# Nanobody variants against an SRPBCC domain-containing protein

Target, an SRPBCC domain-containing protein: MANNNSFTITHEFHAPVESVFEAWTSTEQLKQWFAPGNFSVIFTKADIKAGGESHYCIASEHGLKVWYKLFYKDFIAPAKLSFTQVYSNENGGIEPHPMIKNFPVEIFTTVMLDEKEGKTTVNLTWEPMNANAEQVTCFIDETFELSQEWGGMFAQLEAFLANS

Starting nanobody, numbered sequentially like the target: QVQLQESGGGLVQAGGSLRLSCAASGTIDIIYISGWYRQAPGKERELVASITSDGSTNYADSVKGRFTISRDNAKNTVYLQMNSLKPEDTAVYYCAVVVLRPTAFPLEDEYWGQGTQVTVSS

Folding the sequences together gives this model.
Amino acid sequence: MANNNSFTITHEFHAPVESVFEAWTSTEQLKQWFAPGNFSVIFTKADIKAGGESHYCIASEHGLKVWYKLFYKDFIAPAKLSFTQVYSNENGGIEPHPMIKNFPVEIFTTVMLDEKEGKTTVNLTWEPMNANAEQVTCFIDETFELSQEWGGMFAQLEAFLANS
Amino acid sequence: QVQLQESGGGLVQAGGSLRLSCAASGTIDIIYISGWYRQAPGKERELVASITSDGSTNYADSVKGRFTISRDNAKNTVYLQMNSLKPEDTAVYYCAVVVLRPTAFPLEDEYWGQGTQVTVSS
């Protein structure tokens, strides 16, 4: 039973659920918050619907690009979005993590949204998929860093929502 | 966590050569870009040359064909060979590196040296 192999983070946004859901499902809005720090988001494909697919990179001002593909599963507006993420290359091929040798290539992401009194709670879960024991161990060892990274991205999302 | 030690600056006659060195030390994850910048009095700092981890190089137009950037990965050291120096090359030269933290989302940190004076006399 691998229940402890996932990462979960929860954040409350001061915005209605429809606004938060749109920020996760609009390519123009994702470009505003969906990369850490000073990285920008560049889509080559964005078909954000059940069964759809996105191909994008995050890019630094120094020319680093890290490529991803998303394969959307659940699309239940405004309460749920889920997708499989893989690390990728510019041509859409599946690649290992560019920096961490044993980090899982395939991550299943679930985003649950619940509104109460004009505020939206997001519960995000990251689960390694098709990962061997070394990859699962690597993922678990990164969970503190993951909380910091997602926390930073949620702060960016909160700032975006406050200004829109 | 990354410290940069520059060396090789000084006074040189026009037409001469200098070789700058920048040694990186400390807790070093992945140096993704190394570069040399310069700042002359009253001017903005400008990129002179950079080299990425894959060996790709970039040069300011004013130094192409005269300056060569290279690195020694075993020593975490980047070099700037400056040939055919001109008085307008006179500046403080700064080493800078961009370090990638090996995390699930890539993060970059920039580190800068203290600078080394290059003076080219006529």

All structures here are computed models, and every change in binding is judged by a structure predictor's confidence in the interface, not by experiment.

## Y32F + A104P

In the starting nanobody, Y32 in CDR1 lies against target residues H62 and L64. A104 in CDR3 makes a backbone hydrogen bond to H97 and touches F103. The variant ranks higher and becomes the running best. F32 keeps its neighbours and adds G63, while P104 keeps the H97 bond and reaches E142, E145 and L146 as well. Proline's larger nonpolar surface plausibly helps, though the two mutations are not separated.

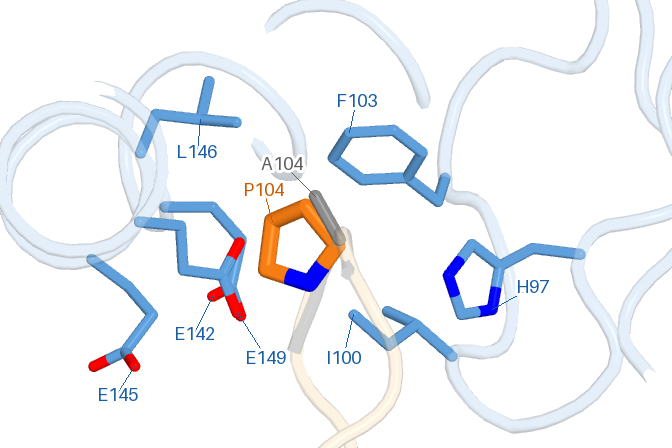
Close-up of A104P, with the old side chain in gray, the new one in orange and target residues, including H97, F103, E142 and L146, in blue. Throughout, dashed lines are the polar contacts of just the one model drawn; some don't hold up in repeat predictions, and the text doesn't count them.

## V98D + T103S

V98 in CDR3 rests on target H62. T103 bonds to H97 through its backbone, hydrogen-bonds to E149 and touches E145. The modelled interface deteriorates, and the running best stays. D98 gains a hydrogen bond to H62, and S103 keeps both of its bonds but loses E145. Serine lacks threonine's methyl group, which may account for that lost contact.

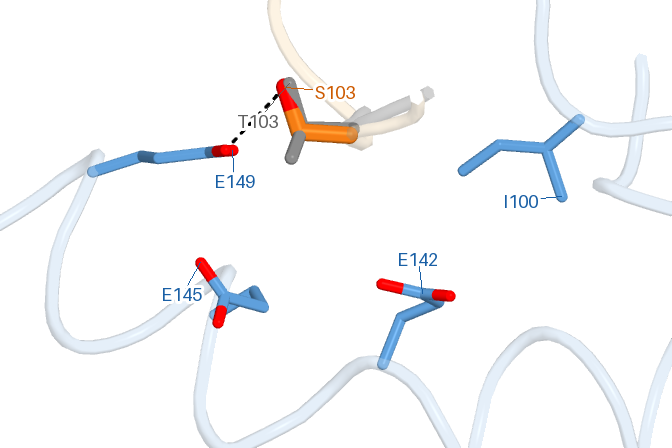
Close-up of T103S, with target residues I100, E142, E145 and E149.

## P104E + F105G + E108L

P104 has the contacts described above. F105 sits among target residues P36, W126, E149, W150 and M153, with a backbone hydrogen bond to E149. E108 touches F39 and H62 and hydrogen-bonds to S60 and H62. Together the mutations are predicted to be severely damaging, and the running best is unchanged. The model gives no reliable placement, so new contacts cannot be described. Glycine removes F105's entire aromatic side chain, a likely factor.

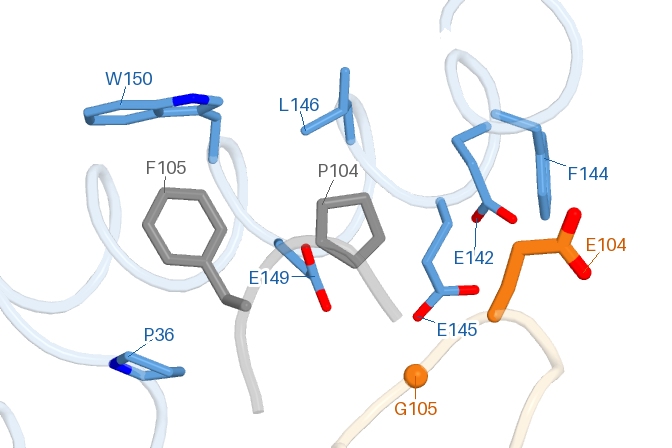
Close-up of P104E and F105G, laid onto the earlier design's pose, with target residues including P36, E145, E149 and W150.

## R101N + F105Y + P106A

R101 grazes target M99 and E145, F105 fills the site around W126 and W150, and P106 touches I58 and V66. Predicted affinity falls sharply, so this variant is dropped. Y105 gains Y68 but loses W150. A106 touches only F39, and N101 has no lasting contact. Elsewhere, F32 leaves H62 and P104 loses its bond to H97. Alanine offers less nonpolar surface than proline, which may contribute.

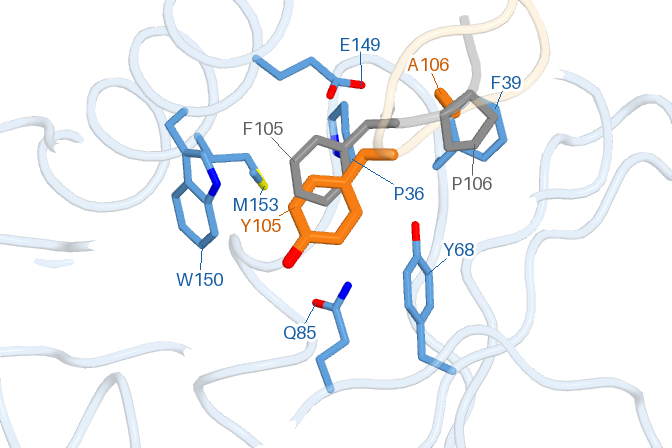
Close-up of F105Y and P106A, with target residues including F39, Y68, E149 and W150.

## T103L + P106R + E108K

These mutations replace T103, which hydrogen-bonds to target E149; P106, which lies against I58 and V66; and E108, which bonds to S60 and H62. The variant ranks far lower, leaving the running best in place. Again the modelled pose is too uncertain to read contacts from. Lysine reverses the charge of E108, a plausible contributor.

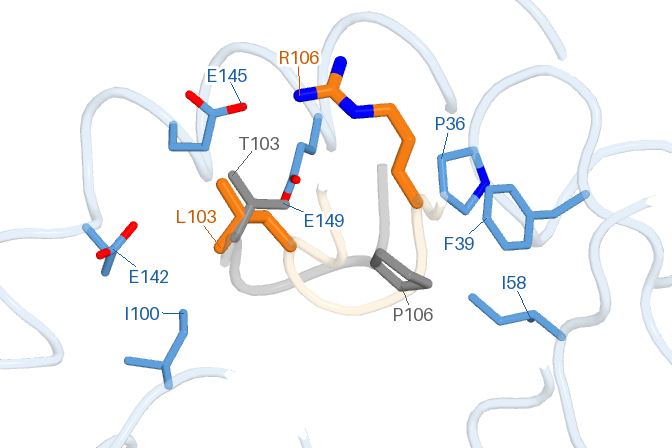
Close-up of T103L and P106R, laid onto the earlier design's pose, with target residues including F39, I58, E145 and E149.

## I33F + S53Y + V98I

I33 and V98 both rest on target H62, while S53 in CDR2 has no steady target contact. The modelled interface improves, and this variant is the new running best. F33 and I98 still lie against H62, Y53 still finds no lasting partner, and P106 gains L64. Larger nonpolar side chains beside H62 may help, but the contacts change too little to explain the gain fully.

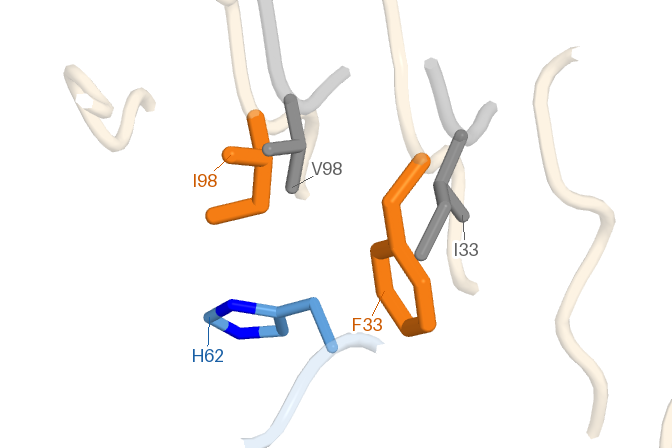
Close-up of V98I and I33F, with target residue H62.

## F33Y + I98L + T103R

F33 and I98 touch target H62; T103 touches E145 and hydrogen-bonds to E149. This combination ranks lower and is not carried forward. Y33 and L98 stay on H62, and R103 forms salt bridges with E145 and E149. However, P106 loses L64, and E108 loses its hydrogen bonds to N38 and H62. Those losses may outweigh the favourable pairing of charges.

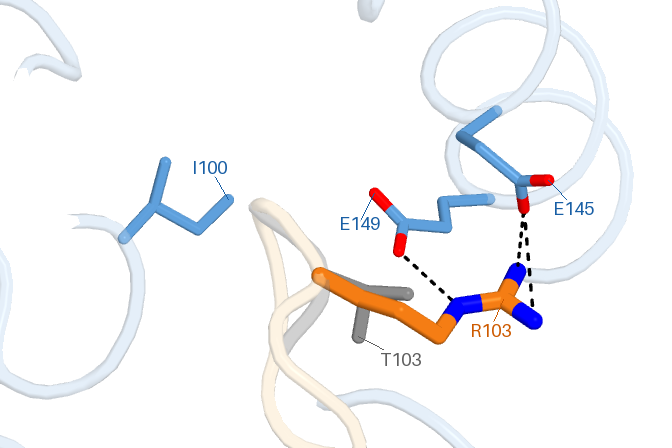
Close-up of T103R, with target residues I100, E145 and E149.

## F33W + I98L + F105Y

F33 and I98 again start on target H62, and F105 sits among P36, W126, E149, W150 and M153. Predicted affinity drops by a large margin, and the running best holds. W33 and L98 remain on H62. Y105 keeps all of its predecessor's contacts, adds Y68 and hydrogen-bonds to Q85. Small losses appear at F32, P104 and P106, but the contacts do not explain so large a drop.

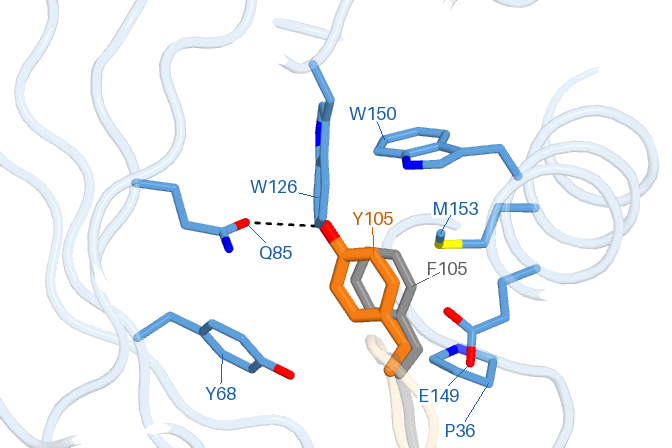
Close-up of F105Y, with target residues including Y68, Q85, W126 and W150.

## F33K + P102Y + F105W

F33 touches target H62, P102 touches M99, and F105 occupies the site around W126 and W150. The set is predicted to be damaging, and the running best remains. K33 hardly meets H62, Y102 adds I100, and W105 loses M153. T103 also loses E145, and E108 its bond to H62. Exchanging an aromatic ring for a charged chain at position 33 may weaken the contact with H62.

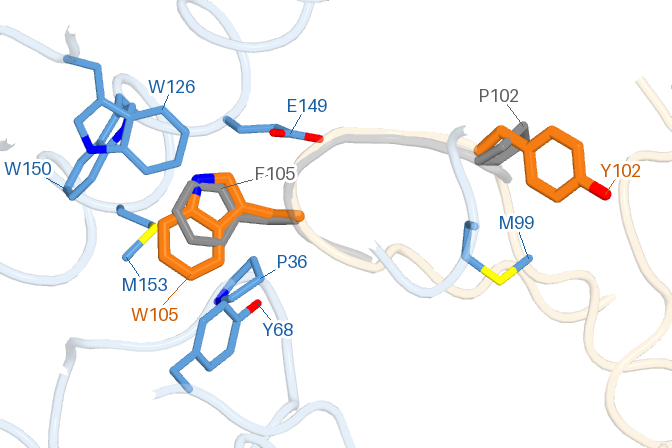
Close-up of F105W and P102Y, with target residues including M99, W126, W150 and M153.

## F32N + I98V + P106V

F32 lies against target H62, G63 and L64; I98 against H62; and P106 against F39, I58, L64, V66 and M99. The variant ranks level with the running best, which is retained. N32's side chain hydrogen-bonds to the backbone of H62, and V98 stays on H62. V106 keeps V66 and M99, gains P98 and loses the rest. Valine is still nonpolar, which may be why the change at 106 is tolerated here.

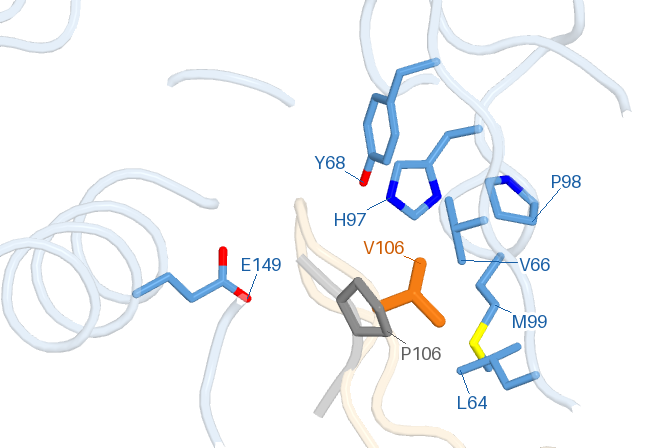
Close-up of P106V, with target residues including L64, V66, P98 and M99.

## F33Y + F105H

F33 rests on target H62, and F105 has its usual neighbours: P36, W126, E149, W150 and M153. The modelled interface deteriorates, and the variant is set aside. Y33 stays on H62. H105 gains a side-chain hydrogen bond to E149 but loses P36 and M153, while P106 loses F39 and I58. Histidine is more polar than phenylalanine and probably suits this largely nonpolar site less well.

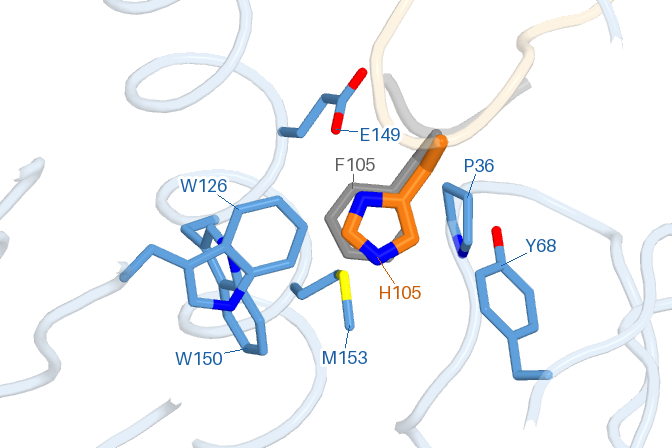
Close-up of F105H, with target residues including P36, W126, E149 and M153.

## F33M + I98L

Both F33 and I98 lie against target H62. Predicted affinity decreases, and the running best stands. M33 and L98 still touch H62; the only listed loss is P106's contact with L64. Methionine lacks phenylalanine's aromatic ring, but contacts this similar leave the drop largely unexplained.

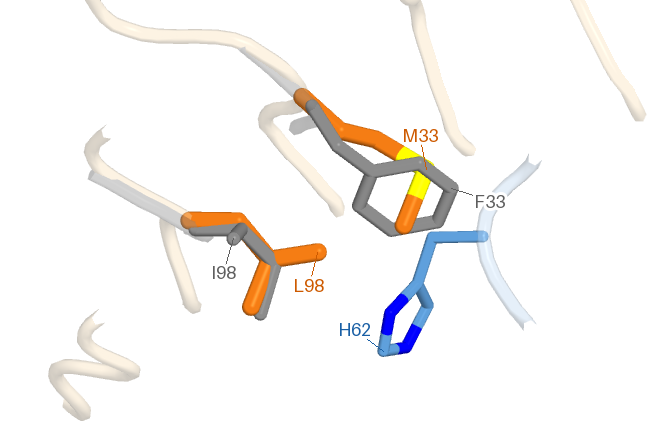
Close-up of F33M and I98L, with target residue H62.

## F32L + T52H + R101K

F32 touches target H62, G63 and L64, while T52 in CDR2 and R101 make only slight contact with H62 and M99 respectively. The trio is predicted to be advantageous and becomes the running best. L32 keeps H62 and L64, H52 touches and hydrogen-bonds to H62, and K101 still only grazes M99. Y53 now shares a backbone-to-backbone hydrogen bond with H62 and touches H62 and G63, although I98 leaves H62. Histidine's polar aromatic ring may favour the contact at position 52.

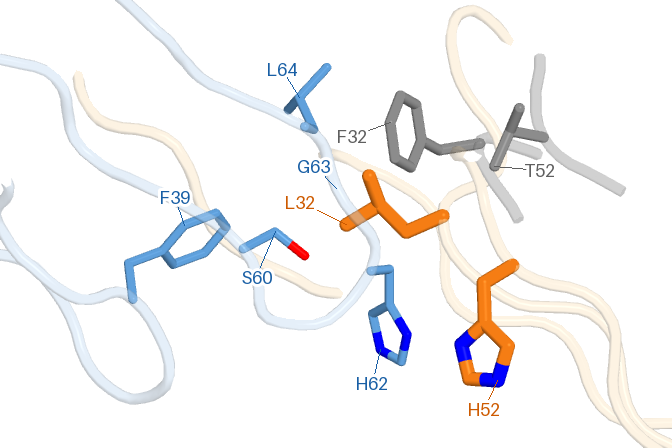
Close-up of F32L and T52H, with target residues including H62, G63 and L64.

## F33H + E108P

F33 lies on target H62; E108 now hydrogen-bonds to N38 and touches F39. The variant ranks far below the running best, which is kept. No trustworthy pose emerges. Proline's side chain cannot replace glutamate's hydrogen bond, one possible reason.

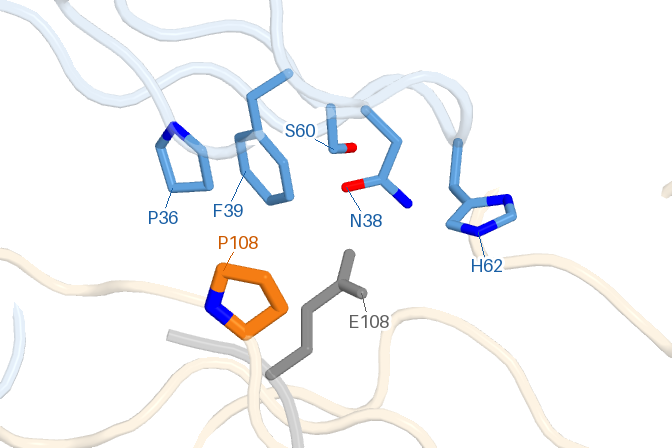
Close-up of E108P, with target residues including N38, F39, S60 and H62.

## D29Y + Y53K + E108T

D29 grazes target M99. Y53 touches H62, G63 and L64 and shares a backbone bond with H62, while E108 holds N38 and F39. The modelled interface deteriorates greatly, so nothing is carried forward. Y29 and K53 have no steady contact, and T108 keeps only F39. L32, H52 and D54 also lose contacts or bonds with H62. Lysine lacks tyrosine's aromatic ring, which may help explain the loosened CDR2.

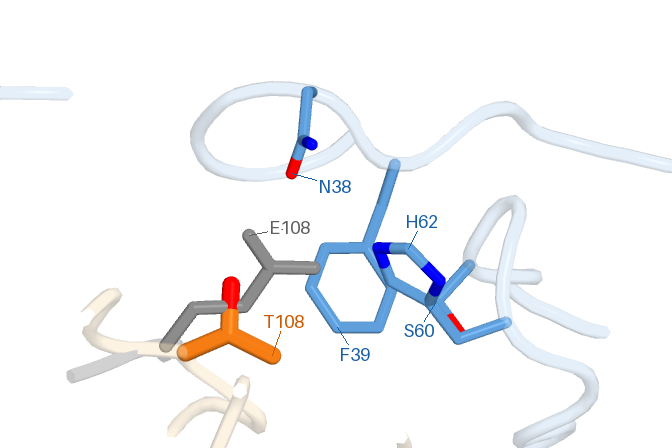
Close-up of E108T, with target residues N38, F39, S60 and H62.

## Y53R + D54G + L100R

Y53 and D54 each share a backbone bond with target H62, and L100 touches L64 and M99. Predicted affinity collapses, and the running best is untouched. The pose is too unsure to interpret. Arginine at position 100 would put a charge where leucine met nonpolar side chains, a likely problem.

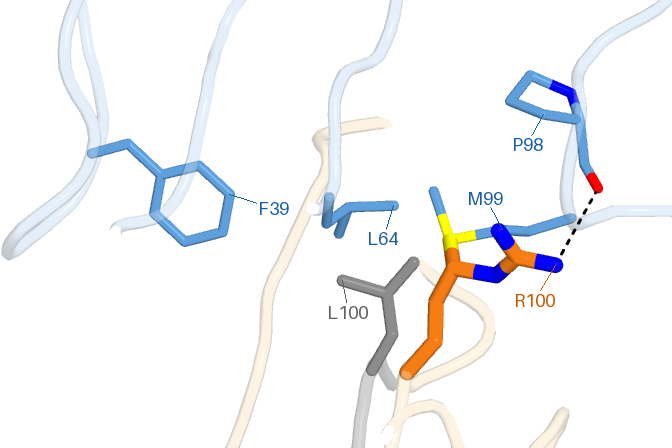
Close-up of L100R, with target residues F39, L64, P98 and M99.

## Y53L + P104A

Y53 has the CDR2 contacts above. P104 bonds to target H97 and touches I100, F103, E142, E145, L146 and E149. The pair is predicted to be highly damaging and is rejected. L53 keeps its backbone bond and L64 but loses contact with H62's side and G63. A104 keeps the H97 bond but touches only F103, and T103 loses its hydrogen bond to E149. Alanine's smaller surface probably contributes.

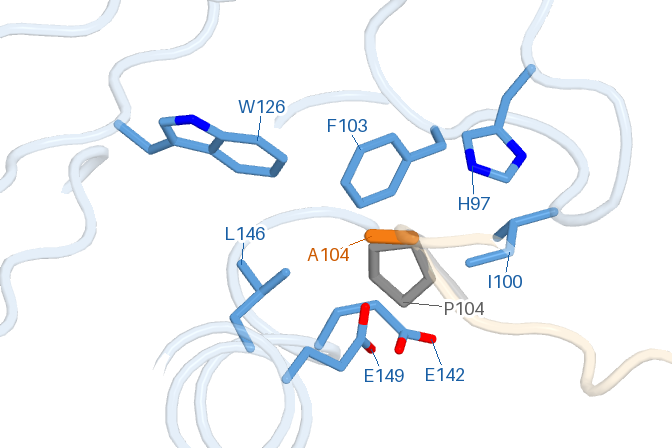
Close-up of P104A, with target residues including H97, F103, E142 and L146.

## L100I + P102V + P104R

L100 touches target L64 and M99, P102 grazes M99 and I100, and P104 spans H97 to E149. This variant ranks lower, and the running best stays. I100 trades M99 for F39, and V102 gains V66 and a backbone bond to H97. R104 moves to Y56, Y68, Q85, W126 and W150, giving up H97 and F103. L32 and F33 leave H62. The long, charged arginine may find new partners at the expense of the earlier arrangement.

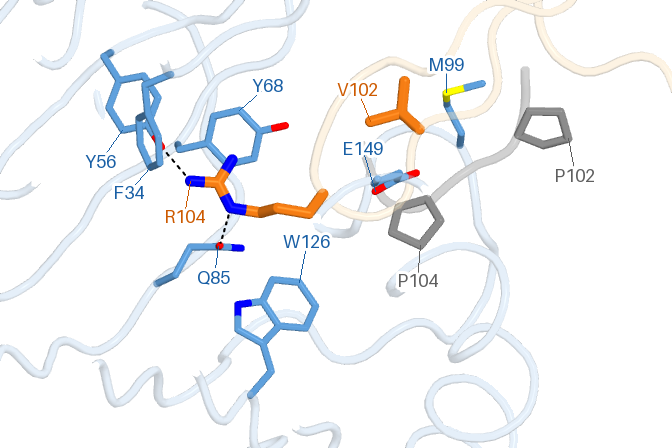
Close-up of P104R and P102V, with target residues including Y56, Y68, Q85 and W126.

## Overall best design

The best design is the F32L + T52H + R101K variant. Relative to the start it carries Y32L, I33F, T52H, S53Y, V98I, R101K and A104P, and it ranks far higher.

Best nanobody: QVQLQESGGGLVQAGGSLRLSCAASGTIDIILFSGWYRQAPGKERELVASIHYDGSTNYADSVKGRFTISRDNAKNTVYLQMNSLKPEDTAVYYCAVIVLKPTPFPLEDEYWGQGTQVTVSS

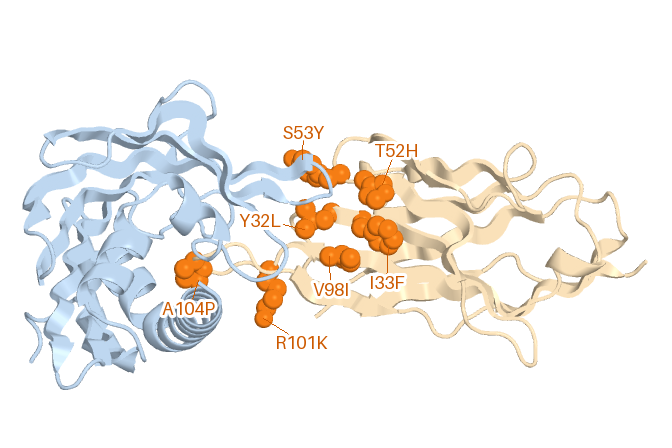
The whole final complex, with the target in pale blue, the nanobody in pale orange and the side chains that differ from the start as orange spheres.

## What this target wants from a binder

Every variant combines mutations, so these lessons describe positions, not proven single effects.

The predictions favor a CDR3 anchored by phenylalanine at 105, among target residues W126, E149, W150 and M153. Glycine, tyrosine, tryptophan and histidine all appear in lower-ranked variants, even when tyrosine adds contacts. Beside it, proline at 104 is favored over alanine, glutamate or arginine. Position 103 favors threonine, which pairs with E149. Position 106 wants a compact nonpolar residue: proline serves, valine appears in a variant that ranks level, and alanine and arginine accompany large losses. Glutamate at 108 is best kept, since leucine, lysine, threonine and proline all occur in variants that fall far behind. Leucine at 100 suits L64 and M99; arginine there is a particular risk.

Around target H62, the predictions favor phenylalanine at 33, histidine at 52 and tyrosine at 53, with lysine, arginine and leucine at 53 all in much weaker variants. Position 32 is more forgiving, accepting phenylalanine, leucine and perhaps asparagine. Above all, the predictions advise against trading the nonpolar CDR3 contacts for charge, and against assuming that an added hydrogen bond or salt bridge will repay contacts lost elsewhere.